# Designing a nanobody for a charged zinc-ribbon surface

The target is a C4-type zinc ribbon domain-containing protein from a candidate division WOR-3 bacterium. Zinc ribbons are small folds in which cysteines typically hold a zinc ion.

Target sequence: MNPTLELLRALEEFDMIIRDLQRPDYKKLGFAMGKNVVLFLKSVEEEREKIRKKIDKNLLAEYDRIKKRYGERVVVQVVKDFCGGCYVKLPSGIAARCQNEILTCPHCGRFLYRIK

The site combines a helical face with nearby loops, and it poses a mixed chemical problem. Arginines and glutamates sit close together, so a charge that pleases one neighbor may repel another. Between them lie small greasy patches, along with a loop containing proline, histidine, cysteine and glycine. A binder has to satisfy the charges and cover the patches at once.

The binder is a nanobody, a single antibody domain that makes contact mainly through its CDR loops. Residues are numbered sequentially along each chain, not by an antibody scheme.

Starting binder sequence: EVQLLESGGGLVQAGDSLRLSCAASGRSISNDPMGWFRQAPGKEREFVAAISHDGRDTYYADSVKGRFTISRDNAKNTVYLQMNSLKPEDTAIYYCAARNTYFIGMPWEADLYDYWGQGTQVTVSS

Predicted structure:
Amino acid sequence: MNPTLELLRALEEFDMIIRDLQRPDYKKLGFAMGKNVVLFLKSVEEEREKIRKKIDKNLLAEYDRIKKRYGERVVVQVVKDFCGGCYVKLPSGIAARCQNEILTCPHCGRFLYRIK
Amino acid sequence: EVQLLESGGGLVQAGDSLRLSCAASGRSISNDPMGWFRQAPGKEREFVAAISHDGRDTYYADSVKGRFTISRDNAKNTVYLQMNSLKPEDTAIYYCAARNTYFIGMPWEADLYDYWGQGTQVTVSS
């Protein structure tokens, strides 16, 4: 897999952890943020920032733009030439190139990856 | 900052062809996806065509497929729109637009284009 795509997937994993720990469901259940959860969130945010520094600025800006639009599933797998985010069939040229290039879905804009 | 300047518009007869040019200055657009949009009087701006930064991927509105061709010459810092078989419905101001990113997802979304030209008038008489 492209090393840059690995960084984007790792970035999204940290973004999801932060979102999950800030969910209203925890607050509705009376879950209070304990000292360990606060320290963990700080550590996750530090690791997230380290990853963001490794990513090209133009790529990171596009990631943030797509994350703002959808909230999740910013980096998705190509499944039988379909976008794993919006489920639309990809143009054959895009689907074939995803293994070696960083491409986005022309329909939804999500980043595409293909597992060999 | 990039400045975009469209040219090549004019008055033509139905069935004629025109070639629009979009010259960029201020910086290279070789890393920018580019698009053409148009706006007729009293109508919303509509997507016409888009091209990836390297020219390998092109997208067209259904109303222009088969008649219009977008292309680019990154060495000349210029994008083109070849318009064949023109119809009175093609009458509009045509705008060139650029994204400040490598990525062309949702090429029809005008809000995703960061830089715009002043436009060039195309008028197609019957």

Structures and outcomes here are all computed, none measured: every verdict on binding is a prediction derived from a score of the modeled interface. Each trial changes the best design so far, called the reference. At the outset the reference has no binding pose that the model trusts.

## Thr101Ser + Ile104Met + Trp108Tyr

Problem: Should Thr101Ser + Ile104Met + Trp108Tyr, all in the binder's CDR3, go into the affinity-maturation round?

Solution: Yes; together they are predicted to improve binding, and all three enter the reference. The starting design offers no reliable contacts for comparison. In the new model, binder Ser101 hydrogen-bonds to target Glu62, and binder Tyr108 packs against target His107 while its side chain hydrogen-bonds to that residue's backbone. Binder Met104 only grazes target Thr104. Tyrosine can stack and hydrogen-bond at once, which may help, but the trial cannot divide credit among the three.

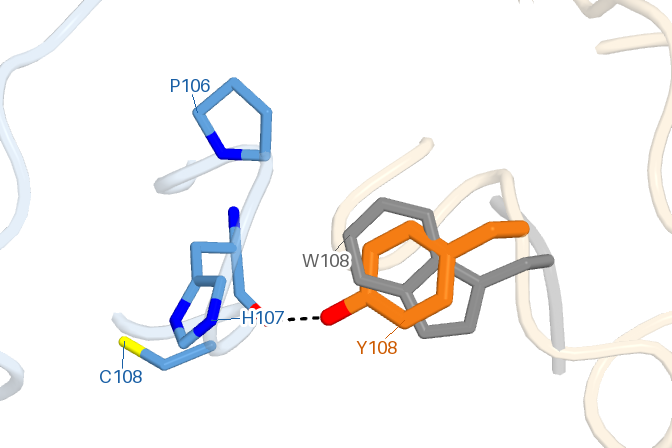
Close-up of Trp108Tyr in the binder, with the old side chain in gray, the new one in orange, and target Pro106, His107 and Cys108 in blue. These views use one predicted model apiece and draw its polar contacts as dashes; the description keeps to bonds found in a majority of the models.

## Arg99Tyr

Problem: Does Arg99Tyr, at the start of CDR3, weaken the interaction between the binder and the target?

Solution: Yes, the predicted interaction is far weaker, and Arg99 stays. In the reference, the one contact noted for binder Arg99 is an unfavorable one: it lies close to target Arg65, which carries the same charge. With tyrosine, the model no longer finds a pose it trusts. Removing a repulsion might have been expected to help, so the contacts seen at this stage do not explain the loss.

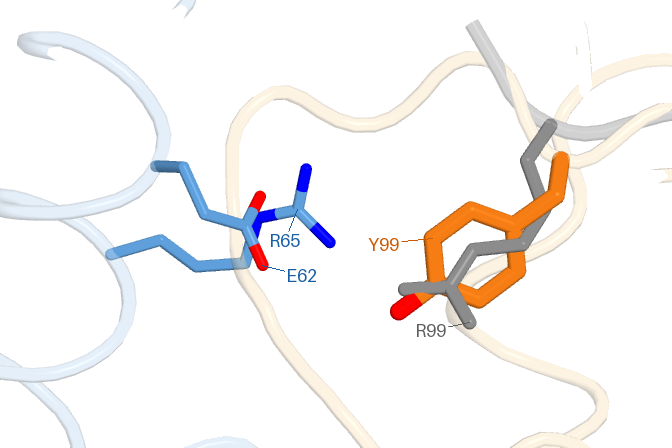
Close-up of Arg99Tyr in the binder, laid onto the earlier design's pose, with target Glu62 and Arg65.

## Ser101Tyr

Problem: Does the binder bind the target better with Ser101Tyr in CDR3?

Solution: No, much worse by prediction, so the reference keeps Ser101. There, the serine hydrogen-bonds to target Glu62. The tyrosine variant yields no dependable pose, and that contact goes with it. Tyrosine also has a hydroxyl group, so size is the likelier culprit: the side chain is far bulkier than serine and may not fit here.

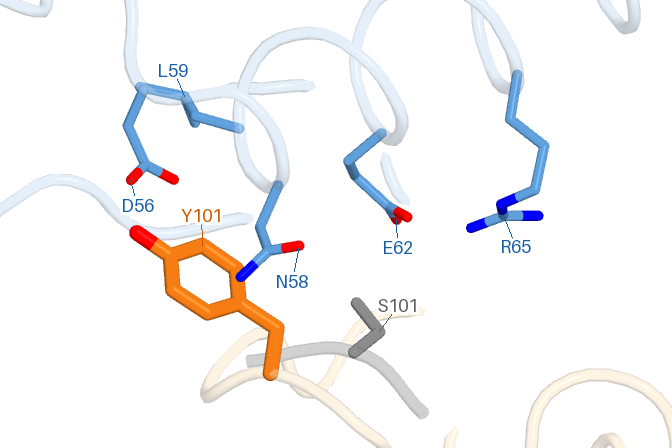
Close-up of Ser101Tyr in the binder, with target Asp56, Asn58, Leu59, Glu62 and Arg65.

## Pro107Val

Problem: After the Pro107Val substitution in CDR3, does binding to the target go down?

Solution: No, it is predicted to go up instead, and Val107 joins the reference. Binder Pro107 packs against target Pro106. Valine keeps that packing and adds a hydrogen bond between its own backbone and the backbone of target Pro106. Elsewhere, binder Met106 loses its backbone hydrogen bond to the same proline, and binder Tyr108 loses its bond to the backbone of target His107. Hydrogen bonds are traded rather than simply added, so the contacts do not fully account for the gain.

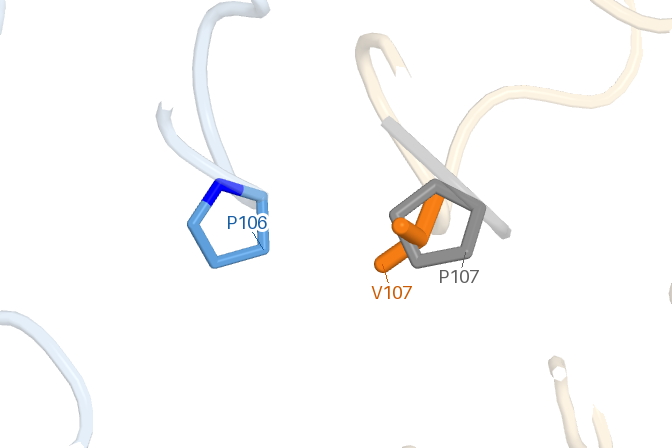
Close-up of Pro107Val in the binder, with target Pro106.

## Tyr108His

Problem: Should Tyr108His, in the middle of CDR3, go into the affinity-maturation round?

Solution: No; it is predicted to undermine binding severely, and Tyr108 remains. In the reference, this tyrosine packs against target His107. With histidine in its place, the modeled complex loses its credible pose. Histidine is also aromatic, but it is smaller and more polar, so it probably offers a poorer packing surface.

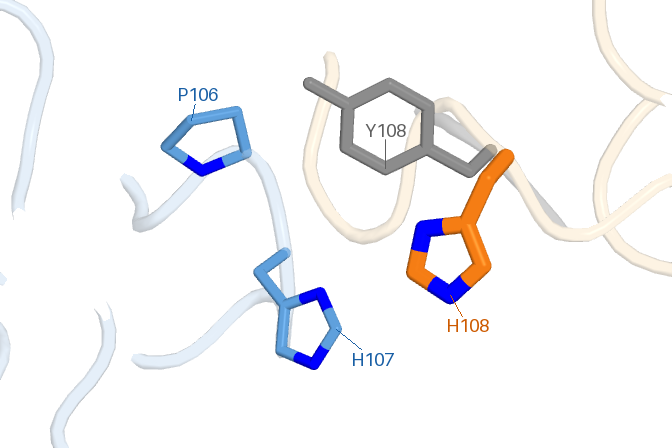
Close-up of Tyr108His in the binder, with target Pro106 and His107.

## Phe103His

Problem: Does Phe103His in CDR3 weaken the interaction between the binder and the target?

Solution: Yes, the model predicts a large loss, and the reference holds on to Phe103. That phenylalanine packs against target Leu59, Glu62, Ile102, Thr104 and Phe111, a broad and largely greasy contact. No trustworthy pose survives the change to histidine. A polar ring is likely a poor substitute for a greasy one among such neighbors.

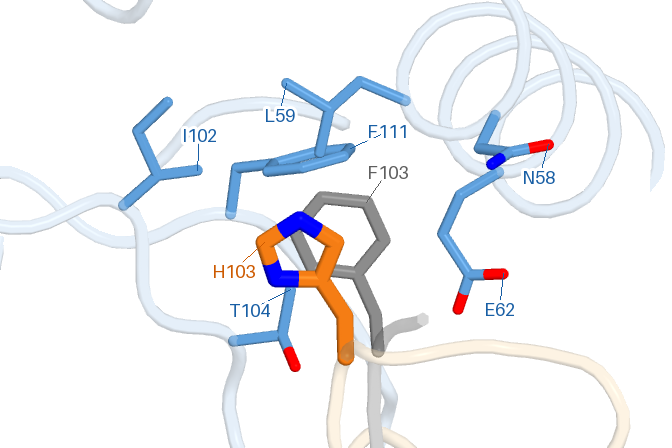
Close-up of Phe103His in the binder, with target Asn58, Leu59, Glu62, Ile102, Thr104 and Phe111.

## Arg56His + Gly105Asp + Val107Leu

Problem: Does the binder bind the target better with Arg56His in CDR2 plus Gly105Asp + Val107Leu in CDR3?

Solution: No, far worse by prediction, and none of the three is kept. In the reference, binder Arg56 forms a salt bridge with target Glu101, despite sitting near the like-charged Arg97. Binder Gly105 hydrogen-bonds through its backbone to target Thr104, while binder Val107 packs on target Pro106 and bonds with it backbone to backbone. The combined variant has no pose worth reading contacts from. Histidine carries positive charge less reliably than arginine, which may contribute, but the trial cannot say which substitution does the damage.

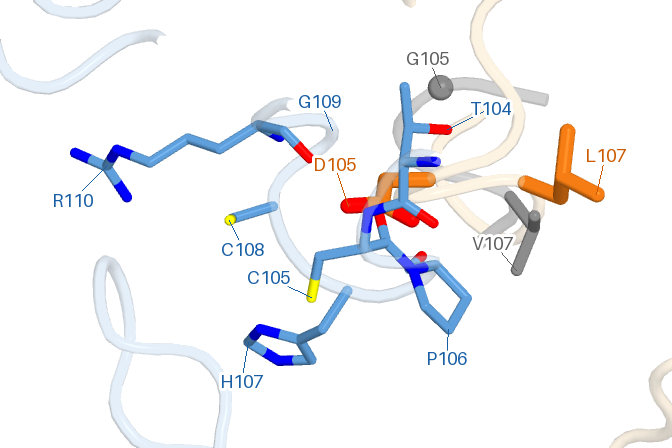
Close-up of Gly105Asp and Val107Leu in the binder, laid onto the earlier design's pose, with target Thr104, Cys105, Pro106, His107, Cys108, Gly109 and Arg110.

## Asp114Glu

Problem: After the Asp114Glu substitution near the end of CDR3, does binding to the target go down?

Solution: Yes, the prediction drops sharply, so Asp114 stays in the reference. It forms a salt bridge with target Arg65. Glutamate carries the same charge, yet the model cannot place the variant with confidence. The difference is a slightly longer side chain, which suggests that length matters here as well as charge.

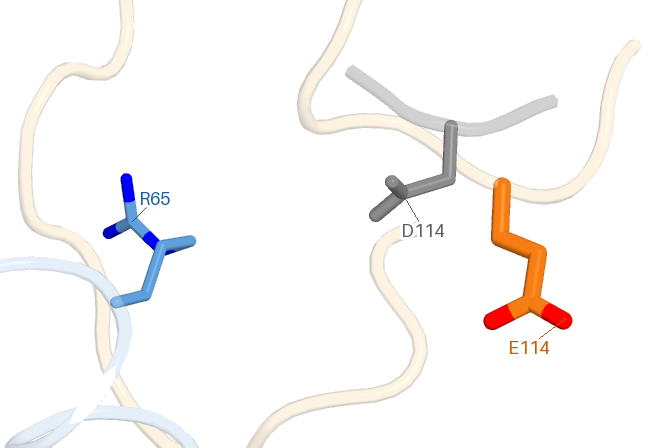
Close-up of Asp114Glu in the binder, with target Arg65.

## Ser101Phe

Problem: Should Ser101Phe in CDR3 go into the affinity-maturation round?

Solution: No; binding is predicted to suffer badly, and the reference is unchanged. Binder Ser101 again starts with its hydrogen bond to target Glu62, and again the variant leaves no convincing pose. Phenylalanine is bulky and has no hydroxyl group, so it probably fails on both size and polarity beside a charged glutamate.

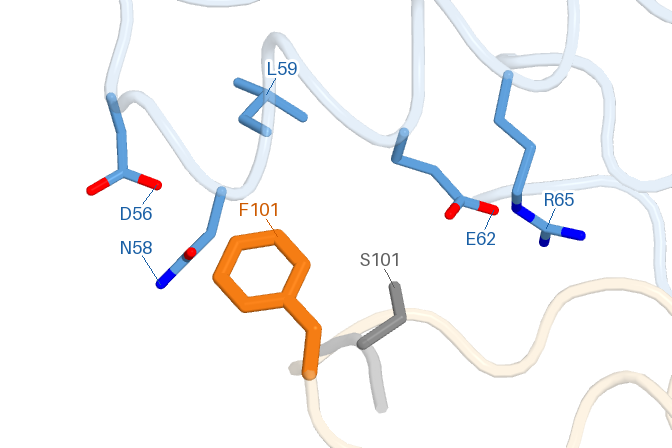
Close-up of Ser101Phe in the binder, with target Asp56, Asn58, Leu59, Glu62 and Arg65.

## Arg56Asp

Problem: Does Arg56Asp in CDR2 weaken the interaction between the binder and the target?

Solution: Yes, the interaction is predicted to weaken greatly, and Arg56 is retained. This arginine pairs with target Glu101 while tolerating target Arg97 nearby. Once it becomes aspartate, the pose is lost to the model. Aspartate might have suited Arg97, but it would put a negative charge near Glu101, and that repulsion is a plausible reason for the loss.

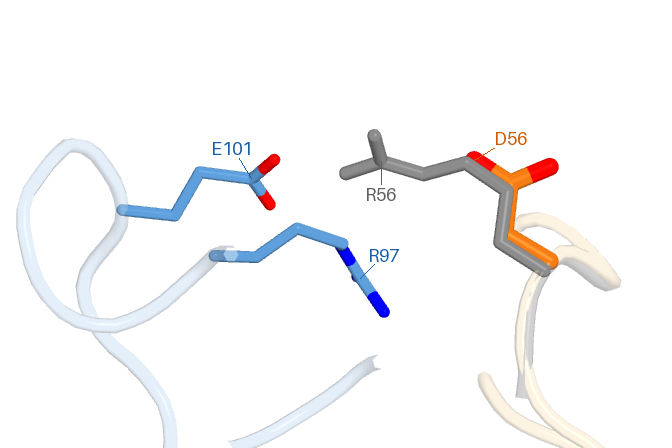
Close-up of Arg56Asp in the binder, laid onto the earlier design's pose, with target Arg97 and Glu101.

## Asn100Asp + Ser101Lys + Asp114Arg

Problem: Does the binder bind the target better with Asn100Asp + Ser101Lys + Asp114Arg, all in CDR3?

Solution: No, the combination is predicted to be much worse, and the reference carries none of it forward. Before the change, binder Asn100 makes slight contact with target Arg65, Ser101 hydrogen-bonds to target Glu62, and Asp114 forms its salt bridge with Arg65. Afterward, the model commits to no arrangement. Arginine at 114 would probably repel target Arg65 where aspartate attracts it, though the three effects cannot be separated.

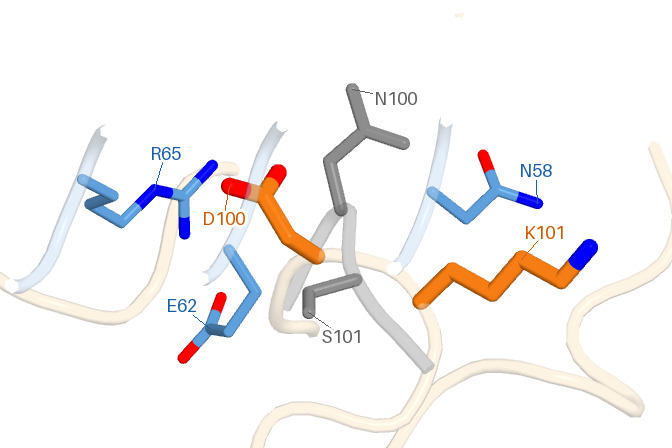
Close-up of Asn100Asp and Ser101Lys in the binder, laid onto the earlier design's pose, with target Asn58, Glu62 and Arg65.

## Ser101Ala

Problem: After the Ser101Ala substitution in CDR3, does binding to the target go down?

Solution: Yes, it is predicted to go down steeply, and Ser101 holds its place. Alanine is small like serine, but it lacks the hydroxyl group and cannot reproduce the side-chain hydrogen bond to target Glu62. The pose becomes unreliable here too. Since little else differs between the two side chains, the lost hydroxyl is the most likely reason.

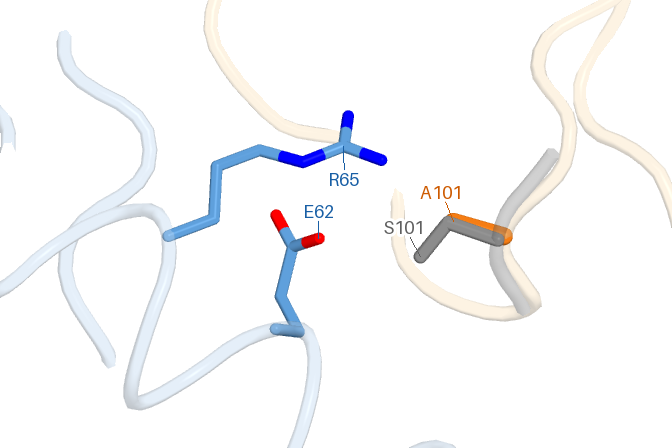
Close-up of Ser101Ala in the binder, with target Glu62 and Arg65.

## Met106Pro

Problem: Should Met106Pro in CDR3 go into the affinity-maturation round?

Solution: Yes; it is predicted to improve binding, and Pro106 enters the binder's reference sequence. Met106 packs against target Arg69 and Cys108, whereas the new proline packs against target Cys108 and Gly109. Elsewhere in the loop, binder Glu109 and Asp111 both gain salt bridges with target Arg69. Those new pairings of opposite charges may well explain the gain better than the proline's own contacts do.

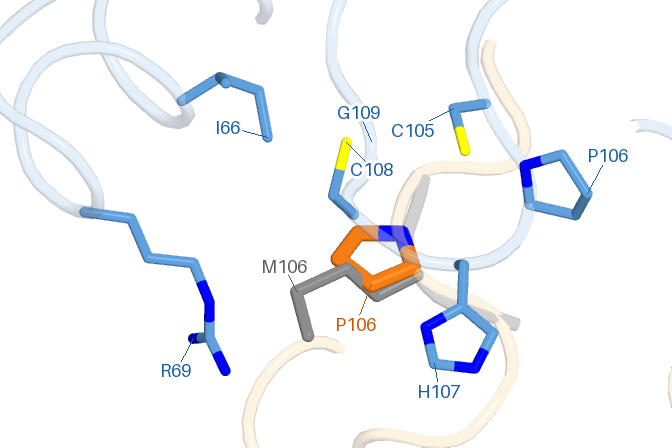
Close-up of Met106Pro in the binder, with target Ile66, Arg69, Cys105, Pro106, His107, Cys108 and Gly109.

## Leu112Tyr

Problem: Does Leu112Tyr, late in CDR3, weaken the interaction between the binder and the target?

Solution: No, the interaction is predicted to tighten, and Tyr112 becomes part of the reference. Leu112 packs on target Arg69 and hydrogen-bonds through its backbone to target Arg65. Tyrosine gives up that hydrogen bond but packs against both arginines, while binder Asp111 loses its salt bridge with Arg69. Aromatic rings often pack well against arginine, which may outweigh the losses.

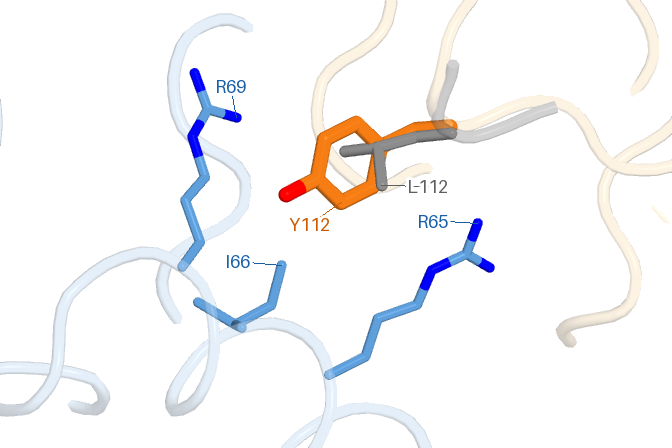
Close-up of Leu112Tyr in the binder, with target Arg65, Ile66 and Arg69.

## Arg99Ser

Problem: Does the binder bind the target better with Arg99Ser in CDR3?

Solution: No, much worse according to the model, and Arg99 remains. In the current reference, this arginine forms a salt bridge with target Glu62, though it still sits near the like-charged Arg65. The serine variant adopts a different pose, in which Ser99 makes only marginal contact with target Gly34 and Lys35. Serine has no charge to offer Glu62, a likely reason for the loss, and one that would also fit the failure of tyrosine here.

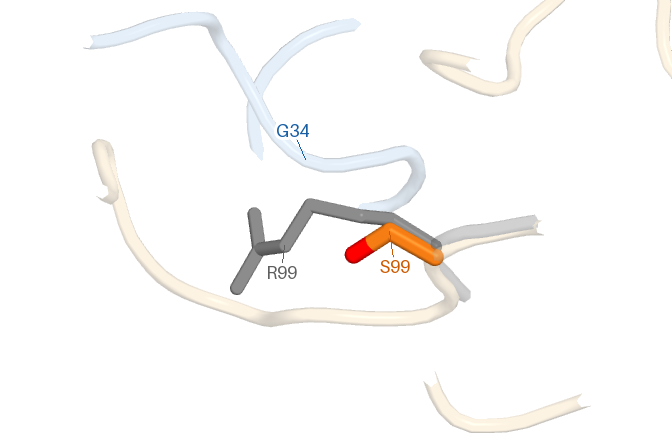
Close-up of Arg99Ser, with the old binder laid onto the new pose and target Gly34 drawn.

## The final design

The best design carries Thr101Ser + Ile104Met + Met106Pro + Pro107Val + Trp108Tyr + Leu112Tyr. It is predicted to bind far better than the starting design, with moderate confidence in the modeled interface.

Final binder sequence: EVQLLESGGGLVQAGDSLRLSCAASGRSISNDPMGWFRQAPGKEREFVAAISHDGRDTYYADSVKGRFTISRDNAKNTVYLQMNSLKPEDTAIYYCAARNSYFMGPVYEADYYDYWGQGTQVTVSS

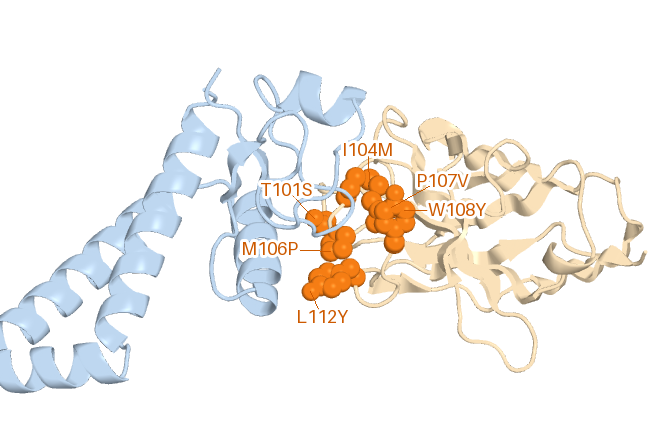
The whole final complex, with the target in pale blue, the binder in pale orange, and the side chains that differ from the start as orange spheres.

## What this target wants from a binder

The predictions favor a CDR3 that carries most of the interface, supported by CDR2. Charge comes first. Binder position 99 favors arginine, facing target Glu62; neither tyrosine nor serine replaces it. Position 114 favors aspartate for target Arg65, and even glutamate is predicted to fail. In CDR2, position 56 favors arginine for target Glu101, and aspartate is best avoided. Asp57 and Tyr59, modeled against target Arg97 and Pro106, were never varied, so their importance is untested.

Position 101 favors a small side chain with a hydroxyl group. Alanine, phenylalanine and tyrosine all fail there alone, while lysine fails only as part of a combination.

Packing comes next. Position 103 favors phenylalanine over histidine on the greasy patch, and position 108 favors tyrosine over histidine against target His107. Position 112 gains from tyrosine beside target Arg65 and Arg69. Proline at 106 and valine at 107 suit the loop around target Pro106 to Gly109, while leucine at 107 and aspartate at 105 remain unresolved, having been tried only together with another change. Above all, the predictions advise against disturbing a working charge pair, even with a residue that looks similar.